# Side-chain replacements in an antibody Fv against a DUF2508 protein

An arginine on a helix of the target met three antibody side chains at once in the starting model: a phenylalanine, a tyrosine and an aspartate. The target was a DUF2508 domain-containing protein from Eubacteriales, possibly just one domain of it. All structures and binding outcomes here are a model's in silico predictions, not measurements.

Target sequence: MLKKLLNRPTGYETRAISFRREYAELTDRLETIRTNFDNVSDESVIDALIYEENAVLCRLSALYRKARESGIRLEFPDEFSIK

Starting Fv: VH: EVQLQQSGPELVKPGASVKMSCKASGYTSTGNLIHWVKQKPGQGLEWIGYINTNNGNTKYNEKFKGKATLTSDKSSSTAYMELSSLTSEDSAVYYCARLTPTNYWGQGTLVTVSA VL: DIVMTQSPATLSVTPGDRVSLSCRASQSVGFFVHWYRQKSHESPRLLIKYIFQLESGIPSRFSGSGSGSDFTLSINSVEPEDVGVYYCQNDDNYRYTFGSGTKLEIK

In silico complex, binder last:
Amino acid sequence: MLKKLLNRPTGYETRAISFRREYAELTDRLETIRTNFDNVSDESVIDALIYEENAVLCRLSALYRKARESGIRLEFPDEFSIK
Amino acid sequence: EVQLQQSGPELVKPGASVKMSCKASGYTSTGNLIHWVKQKPGQGLEWIGYINTNNGNTKYNEKFKGKATLTSDKSSSTAYMELSSLTSEDSAVYYCARLTPTNYWGQGTLVTVSA
Amino acid sequence: DIVMTQSPATLSVTPGDRVSLSCRASQSVGFFVHWYRQKSHESPRLLIKYIFQLESGIPSRFSGSGSGSDFTLSINSVEPEDVGVYYCQNDDNYRYTFGSGTKLEIK
């Protein structure tokens, strides 16, 4: 049966799926941090949230750079991968 | 599941003021900011400002300072916008929304300024 | 302040066409670019957040790309239900601006 040969994702497809998952996890953390900003008035907690946001942005920048260096196409994520 | 319910349409005279409301209901994880957005007929979206309904803090688009005033009532989870010194340029649909970014938009309040 | 300029202002297409809608920021906005579609007589609906992350329930024919100050929303094969006005929006540093809008029409 050829199904087992045809259904395995390529190495590129695996890396692209992994990138999108990690990116979504980091953006979900950004939304959480911004929600906490909205709900907090303590200055020391606000300062901690600023550091956390900057850390997430650094991780996003690093992840994005790694994806580009690896040739991951950031357009048409799931639909375009293989026709 | 309706998250933002806005007050009904307003027909007002030039020079008057109008105050509209946006009531938040149900659970949301996007915090306390309620944004206001203007859309003139057949035109684009223009950000007016936001209010933090928990502490009353506001931020305005400079274009709307002096035109729009944002207030809130924490106990009723309601945000308000008052538009002053109305002219025909203020005739528009006004949306309240959460912009973190989400699908939580009110249905819009139509304001018609007519002599 | 950041100005978001969209082009073209109006785009008339045939179902099945691939289209690209441009959004240019007046300065770099990092990852803080989101896309909305507004159908006639409706409130805007979020399609894409953080440049290329599809919102839940949005068809995979939609995609976003770009970086820095140049961003694109693409529709791989336009469907009749895709008519409406598309807005990019930025919220970098809690500053909120909408793009000028692109109206998508079906011939």

Numbering is sequential along each chain, not by an antibody scheme. Binder residues are marked VH or VL, and unmarked residues belong to the target. Each round was made on the template, the best design up to that point, and compared with it.

## Round 1: VL Phe52 to Leu

Replacing VL Phe52 with Leu in CDR-L2 increased predicted affinity. The phenylalanine had packed on Tyr23, Tyr64 and Leu74. Leucine kept all three, reached Phe19 and formed a backbone hydrogen bond to Arg20, although a few contacts elsewhere were lost. The smaller, branched side chain may have settled more easily into this hydrophobic patch. This design became the template.

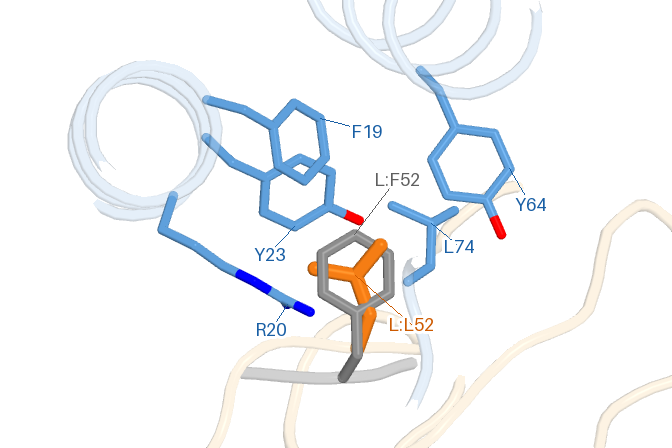
VL Phe52 to Leu beside Phe19, Arg20, Tyr23, Tyr64 and Leu74, with the old side chain gray, the new one orange and target residues blue. Here and below, any dashes link polar atoms that lie close in one sampled model; some don't hold up in repeat predictions, and the text doesn't count them.

## Round 2: VL Tyr50 to Arg

With VL Tyr50 changed to Arg in CDR-L2, the design scored far below the template. Tyrosine had lain against Tyr23, Thr27 and Glu31, with a backbone hydrogen bond to Tyr23. Arginine kept that bond and the Thr27 contact, but traded the other packing for a salt bridge with Glu31. VL framework contacts with Phe76 also disappeared. An exposed charge pair was probably a poor substitute for a broad ring against the helix.

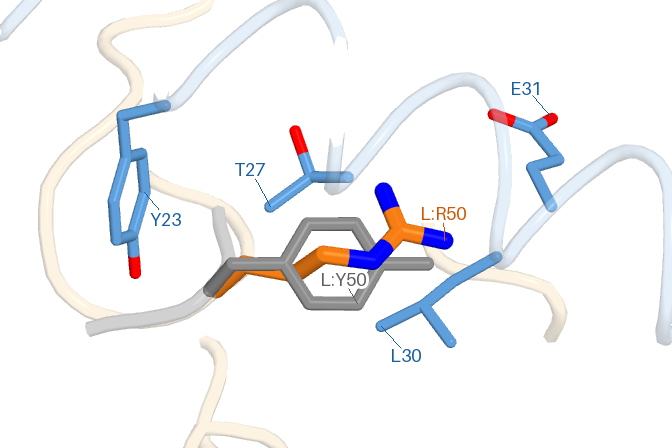
VL Tyr50 to Arg, with Tyr23, Thr27, Leu30 and Glu31.

## Round 3: VL Gln53 to Thr

VL Gln53 to Thr, also in CDR-L2, was predicted to be neutral. Glutamine had packed on Tyr23 and Ala24 and hydrogen-bonded to Thr27, whereas the shorter threonine only grazed Tyr23 and Thr27. Those glutamine contacts apparently contributed little. The template was unchanged.

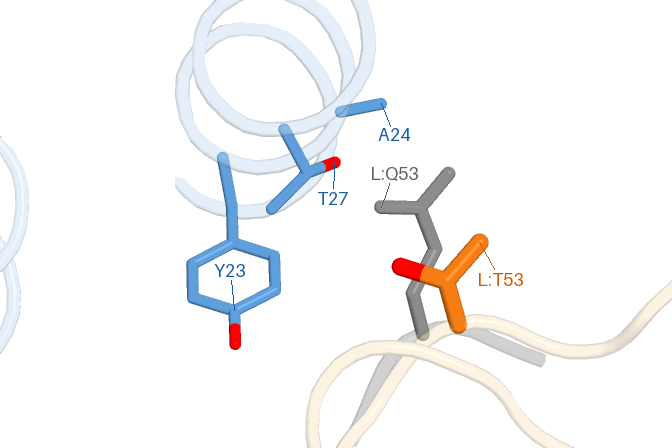
VL Gln53 to Thr, with Tyr23, Ala24 and Thr27.

## Round 4: VL Phe31 to Met

Changing VL Phe31 to Met in CDR-L1 made the Fv much less likely to bind, by the model. The ring had bridged two helices, touching Tyr23 on one and Leu60, Ser61 and Tyr64 on the other. The variant could not be placed reliably, so its contacts were unknown. Methionine is hydrophobic too, which suggested that the flat, rigid shape of the ring mattered.

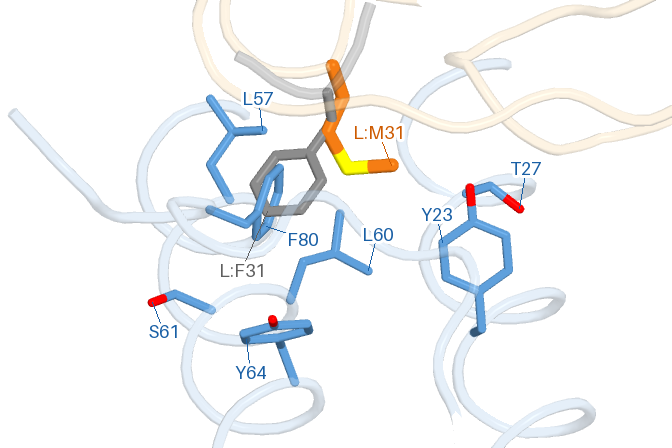
VL Phe31 to Met, with nearby residues including Tyr23, Leu60, Ser61 and Tyr64.

## Round 5: VL Phe32 to Glu

VL Phe32 to Glu, at the next CDR-L1 position, was predicted to be strongly deleterious. Phenylalanine had covered Leu30, Arg34 and Leu57, and without it the model found no dependable binding arrangement. Glutamate might in principle pair with Arg34, but it removed the ring and presumably brought a charge close to two leucines and the acidic Glu53.

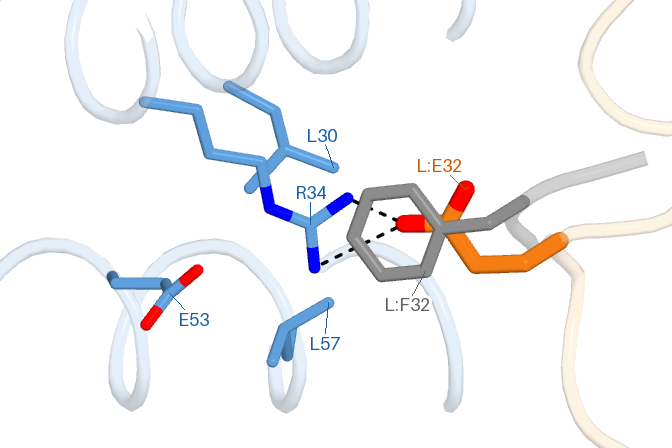
VL Phe32 to Glu, with Leu30, Arg34, Glu53 and Leu57.

## Round 6: VL Phe32 to Leu and VL Asp92 to Leu

Predicted affinity decreased when VL Phe32 in CDR-L1 and VL Asp92 in CDR-L3 both became Leu. VL Leu32 packed only on Leu57, giving up Leu30 and Arg34. VL position 92 stayed marginal, brushing Leu57 instead of Arg34. The Fv shifted on the target, gaining some contacts and losing others. Reduced coverage at VL position 32 was a plausible cause, though this round could not separate the two replacements.

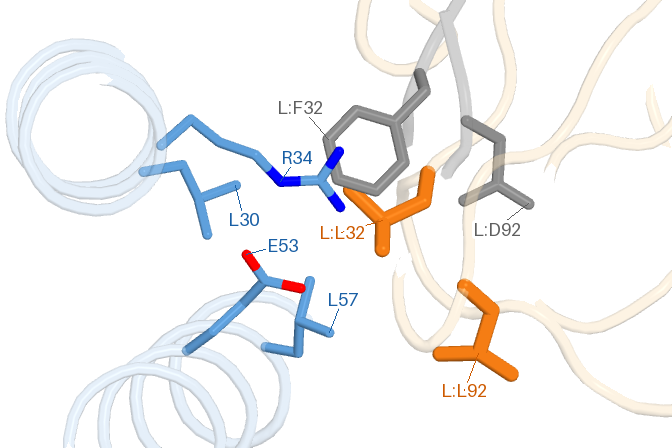
VL Phe32 to Leu and VL Asp92 to Leu, with Leu30, Arg34, Glu53 and Leu57.

## Round 7: VL Tyr50 to Lys

The VL Tyr50 to Lys variant scored far below the template. No trustworthy complex emerged to compare with the tyrosine's packing on Tyr23, Thr27 and Glu31. Taken with the arginine result, this suggested that the position needed its ring more than a positive partner for Glu31.

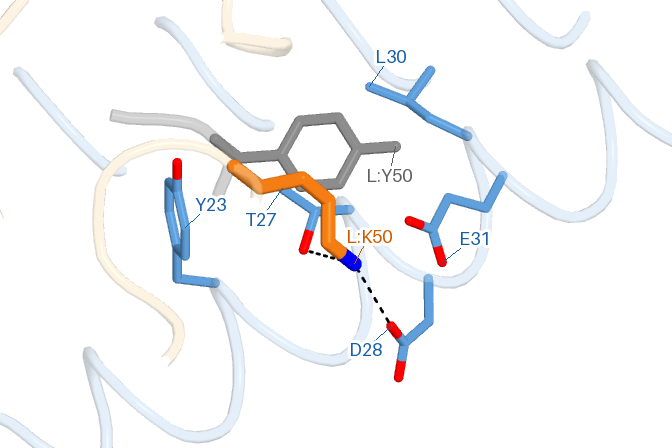
VL Tyr50 to Lys, with Tyr23, Thr27, Asp28, Leu30 and Glu31.

## Round 8: VH Leu33 to Pro

Replacing VH Leu33 with Pro in CDR-H1 left predicted affinity about level. In this comparison both residues only skimmed Asp38, and elsewhere VL Leu52 lost its packing on Leu74. Proline restricts the backbone, but this peripheral position seemed to tolerate it. The replacement was not kept.

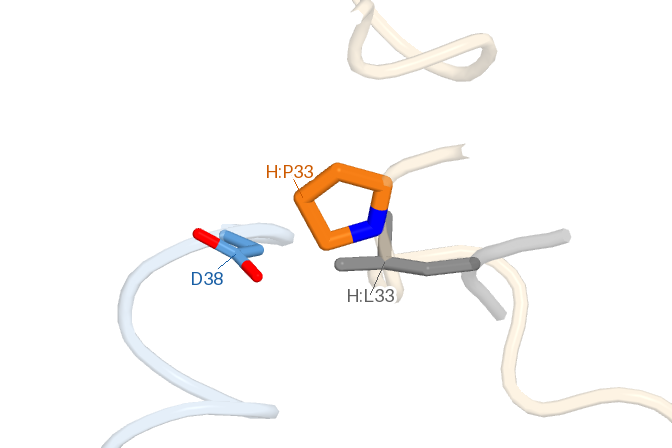
VH Leu33 to Pro, with Asp38.

## Round 9: VH Thr100 to Gln and VL Phe32 to Tyr

Together, VH Thr100 to Gln in CDR-H3 and VL Phe32 to Tyr in CDR-L1 were predicted to be beneficial. VH position 100 went from a faint contact with Glu31 to faint contacts with Glu31 and Arg34. VL Tyr32 no longer packed on Arg34, but held Leu30 and Leu57 and added a hydrogen bond to Glu53. A ring tipped with a hydroxyl suits a hydrophobic patch with an acid at its edge, although neither replacement was tried alone to assign the gain. Both entered the template.

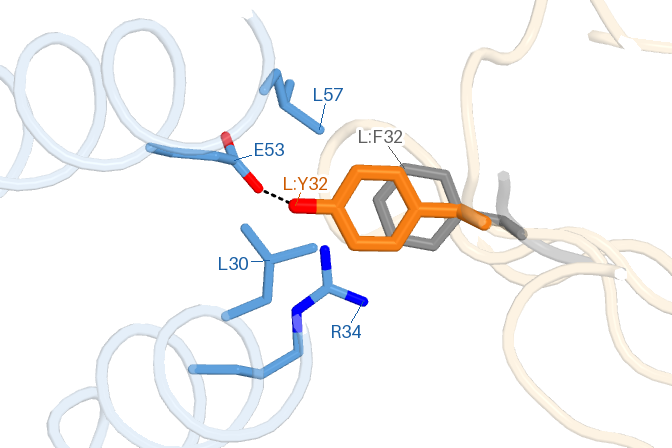
VL Phe32 to Tyr, with Leu30, Arg34, Glu53 and Leu57.

## Round 10: VL Phe31 to Ile

With VL Phe31 replaced by Ile, the Fv was less likely to bind, by the model. Isoleucine packed on Leu30 alone, in place of Tyr23, Leu60, Ser61 and Tyr64. The binding position moved, and VL Tyr50 lost its own contact with Leu30. As with methionine, an aliphatic side chain seemed unable to stand in for the ring between the helices.

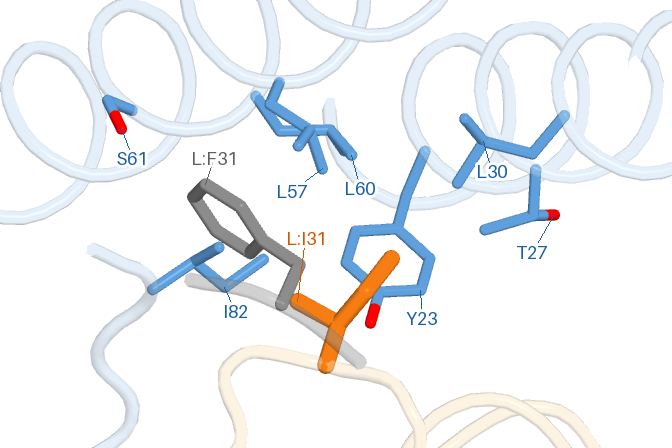
VL Phe31 to Ile, with nearby residues including Tyr23, Leu30, Leu57, Leu60 and Ser61.

## Round 11: VL Tyr32 to Leu

VL Tyr32 to Leu sharply decreased predicted affinity. Packing on Leu30 and Leu57 and the hydrogen bond to Glu53 gave way to glancing contacts. VL Asp91 also lost its backbone hydrogen bond to Arg34, and new hydrogen bonds elsewhere did not compensate. Made alone this time, the leucine supported the inference that this position needed the size and reach of an aromatic ring.

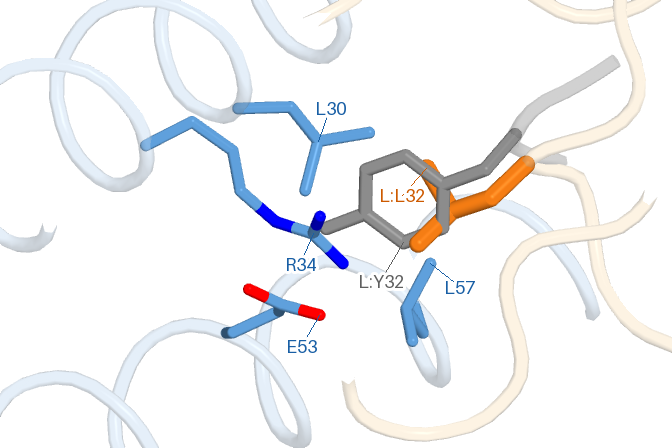
VL Tyr32 to Leu, with Leu30, Arg34, Glu53 and Leu57.

## Round 12: VL Tyr94 to Arg

Changing VL Tyr94 to Arg in CDR-L3 gave a design that scored above the template. Arginine preserved the tyrosine's packing on Arg34 and Phe37 and added a salt bridge with Asp38, while VL Tyr32 came to pack on Arg34. Unlike at VL position 50, the charge pair came with no loss of packing partners, which may explain the different result. This design became the template.

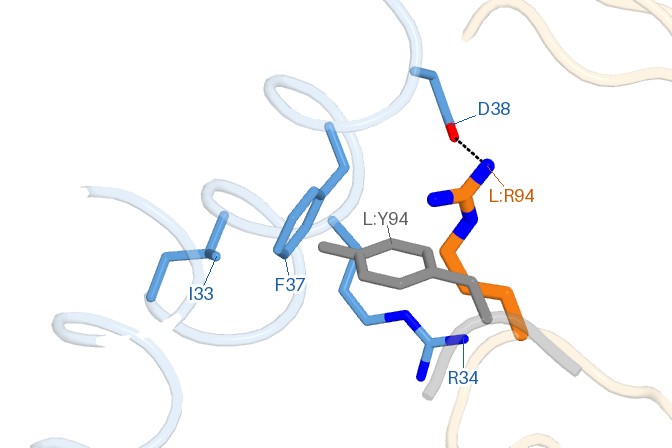
VL Tyr94 to Arg, with Ile33, Arg34, Phe37 and Asp38.

## Round 13: VH Asn57 to Arg

VH Asn57 to Arg in CDR-H2 made no appreciable difference to predicted affinity. Asparagine had scarcely reached Asp38, while the longer arginine hydrogen-bonded to the backbone of Asp38 and Val40. At the other end of the interface, VL Arg18 and VL Ser63 lost contacts with Phe76. The changes may have cancelled, or these outlying bonds may have been worth little. The template stood.

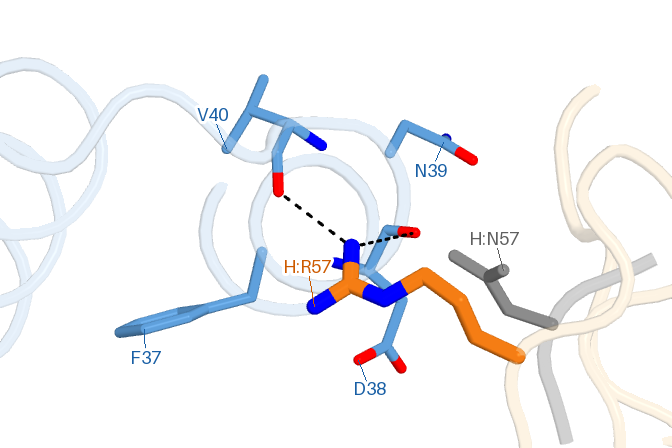
VH Asn57 to Arg, with Phe37, Asp38, Asn39 and Val40.

## Round 14: VH Asn57 to Arg and VL Gln53 to Val

Combining VH Asn57 to Arg with VL Gln53 to Val was predicted to be neutral. VH Arg57 bonded to the backbone of Val40. Valine kept the packing on Tyr23 but lost the Ala24 contact and, lacking a polar group, the hydrogen bond to Thr27. VL Arg94 also lay close to the like-charged Arg34. As in round 3, the glutamine appeared replaceable. Neither replacement was carried forward.

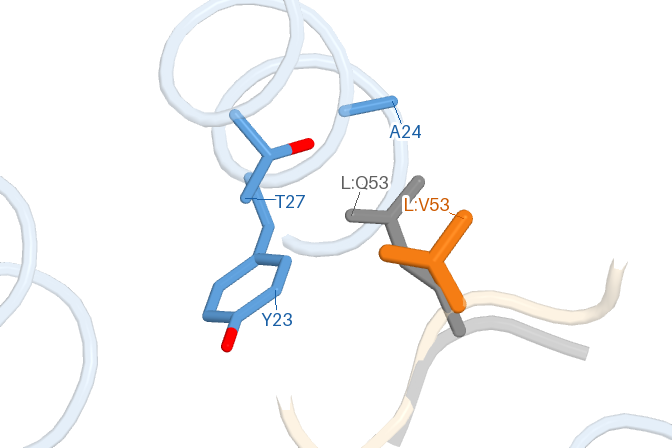
VL Gln53 to Val, with Tyr23, Ala24 and Thr27.

## Round 15: VH Gly31 to Ser and VL Asp91 to Ser

The design with VH Gly31 to Ser in CDR-H1 and VL Asp91 to Ser in CDR-L3 scored level with the template. VH position 31 had no lasting target contact in either form. VL Ser91 gave up the salt bridge with Arg34 but retained the backbone hydrogen bond, which requires no particular side chain. VH Pro101 gained packing on Glu31, and VL Ser60 on Asp78. The salt bridge seemed dispensable in this setting, and the template stayed the same.

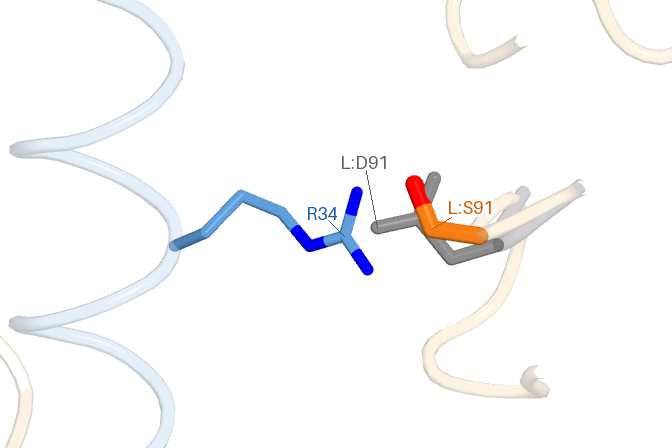
VL Asp91 to Ser, with Arg34.

## Round 16: VL Leu52 to Tyr and VL Asp91 to Tyr

Replacing both VL Leu52 and VL Asp91 with Tyr was predicted to be strongly deleterious. VL Tyr52 packed on Tyr23 and Leu74 but lost Phe19, Tyr64 and the backbone bond to Arg20. VL Tyr91 rested against Arg34 with neither the salt bridge nor the backbone bond. The Fv was displaced, and VL Tyr32 lost Leu57. Excess bulk at either position could have been responsible.

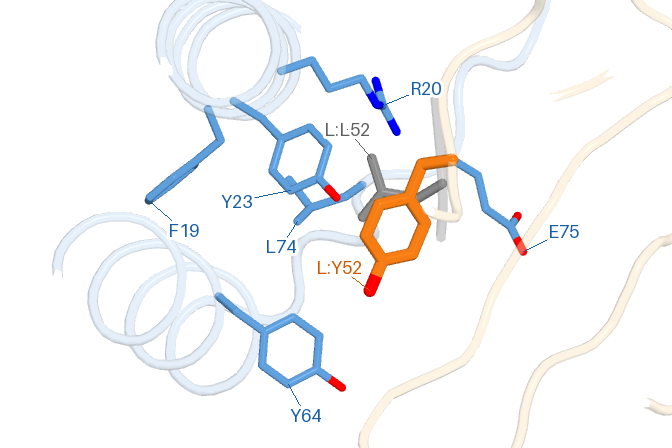
VL Leu52 to Tyr, with Phe19, Arg20, Tyr23, Tyr64, Leu74 and Glu75.

## Round 17: VH Gly31 to Ser

On its own, VH Gly31 to Ser left the Fv about as likely to bind, by the model. Neither residue made a persistent target contact. VH Pro101 again gained packing on Glu31, without evident benefit. This result suggested that the VH replacement had not masked a loss from VL Ser91 in round 15. It was not kept.

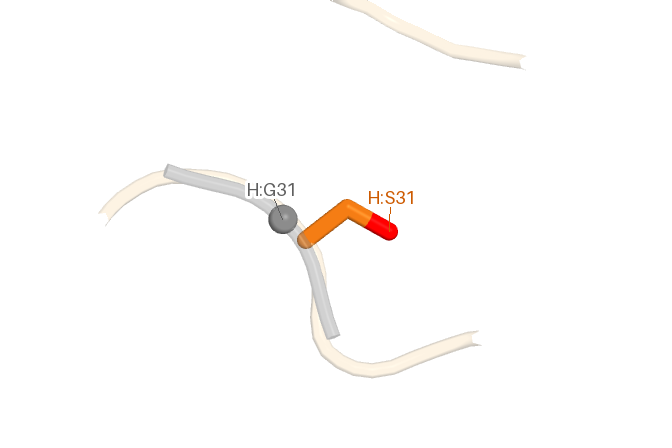
Close-up of VH Gly31 to Ser, with no target residue near enough to be drawn.

## The final design

The best design was the template from round 12, carrying VL Phe52 to Leu, VL Phe32 to Tyr, VL Tyr94 to Arg and VH Thr100 to Gln. It scored far above the starting Fv, and its interface was modelled with confidence.

Final Fv: VH: EVQLQQSGPELVKPGASVKMSCKASGYTSTGNLIHWVKQKPGQGLEWIGYINTNNGNTKYNEKFKGKATLTSDKSSSTAYMELSSLTSEDSAVYYCARLQPTNYWGQGTLVTVSA VL: DIVMTQSPATLSVTPGDRVSLSCRASQSVGFYVHWYRQKSHESPRLLIKYILQLESGIPSRFSGSGSGSDFTLSINSVEPEDVGVYYCQNDDNRRYTFGSGTKLEIK

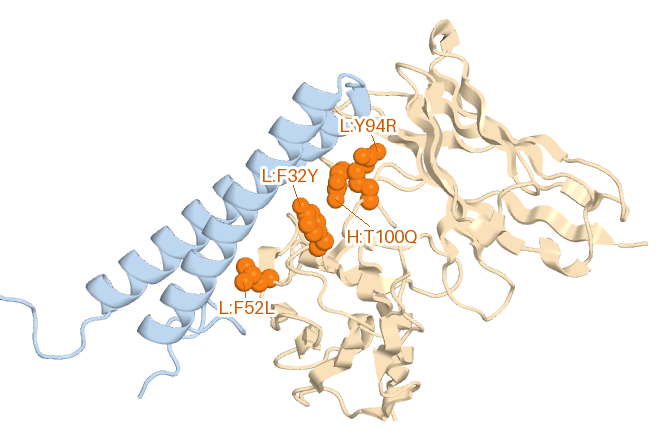
The whole final complex, with the target pale blue, the binder pale orange and side chains that differ from the start as orange spheres.

## What the predictions favor for this target

The predictions favored an interface carried mainly by VL, with three aromatic residues at its center. VL Phe31 spanned Tyr23, Leu60, Ser61 and Tyr64. VL Tyr32 covered Leu30, Arg34 and Leu57 and hydrogen-bonded to Glu53. VL Tyr50 lay along the helix from Tyr23 to Glu31.

Around this core, the model preferred leucine to phenylalanine at VL position 52, against Phe19, Tyr23 and Tyr64. It favored arginine at VL position 94, which paired with Asp38 while packing on Arg34 and Phe37. At VL position 91, both aspartate and serine kept the backbone bond to Arg34. The replacements tried at VL position 53 and VH positions 31, 33 and 57 made little predicted difference.

The predictions argued against aliphatic side chains at VL positions 31 and 32, an acid at VL position 32, a base at VL position 50, and tyrosines at VL positions 52 and 91 together. They favored adding a hydrogen bond or salt bridge where the central packing survived, and disfavored giving up a central ring to gain one.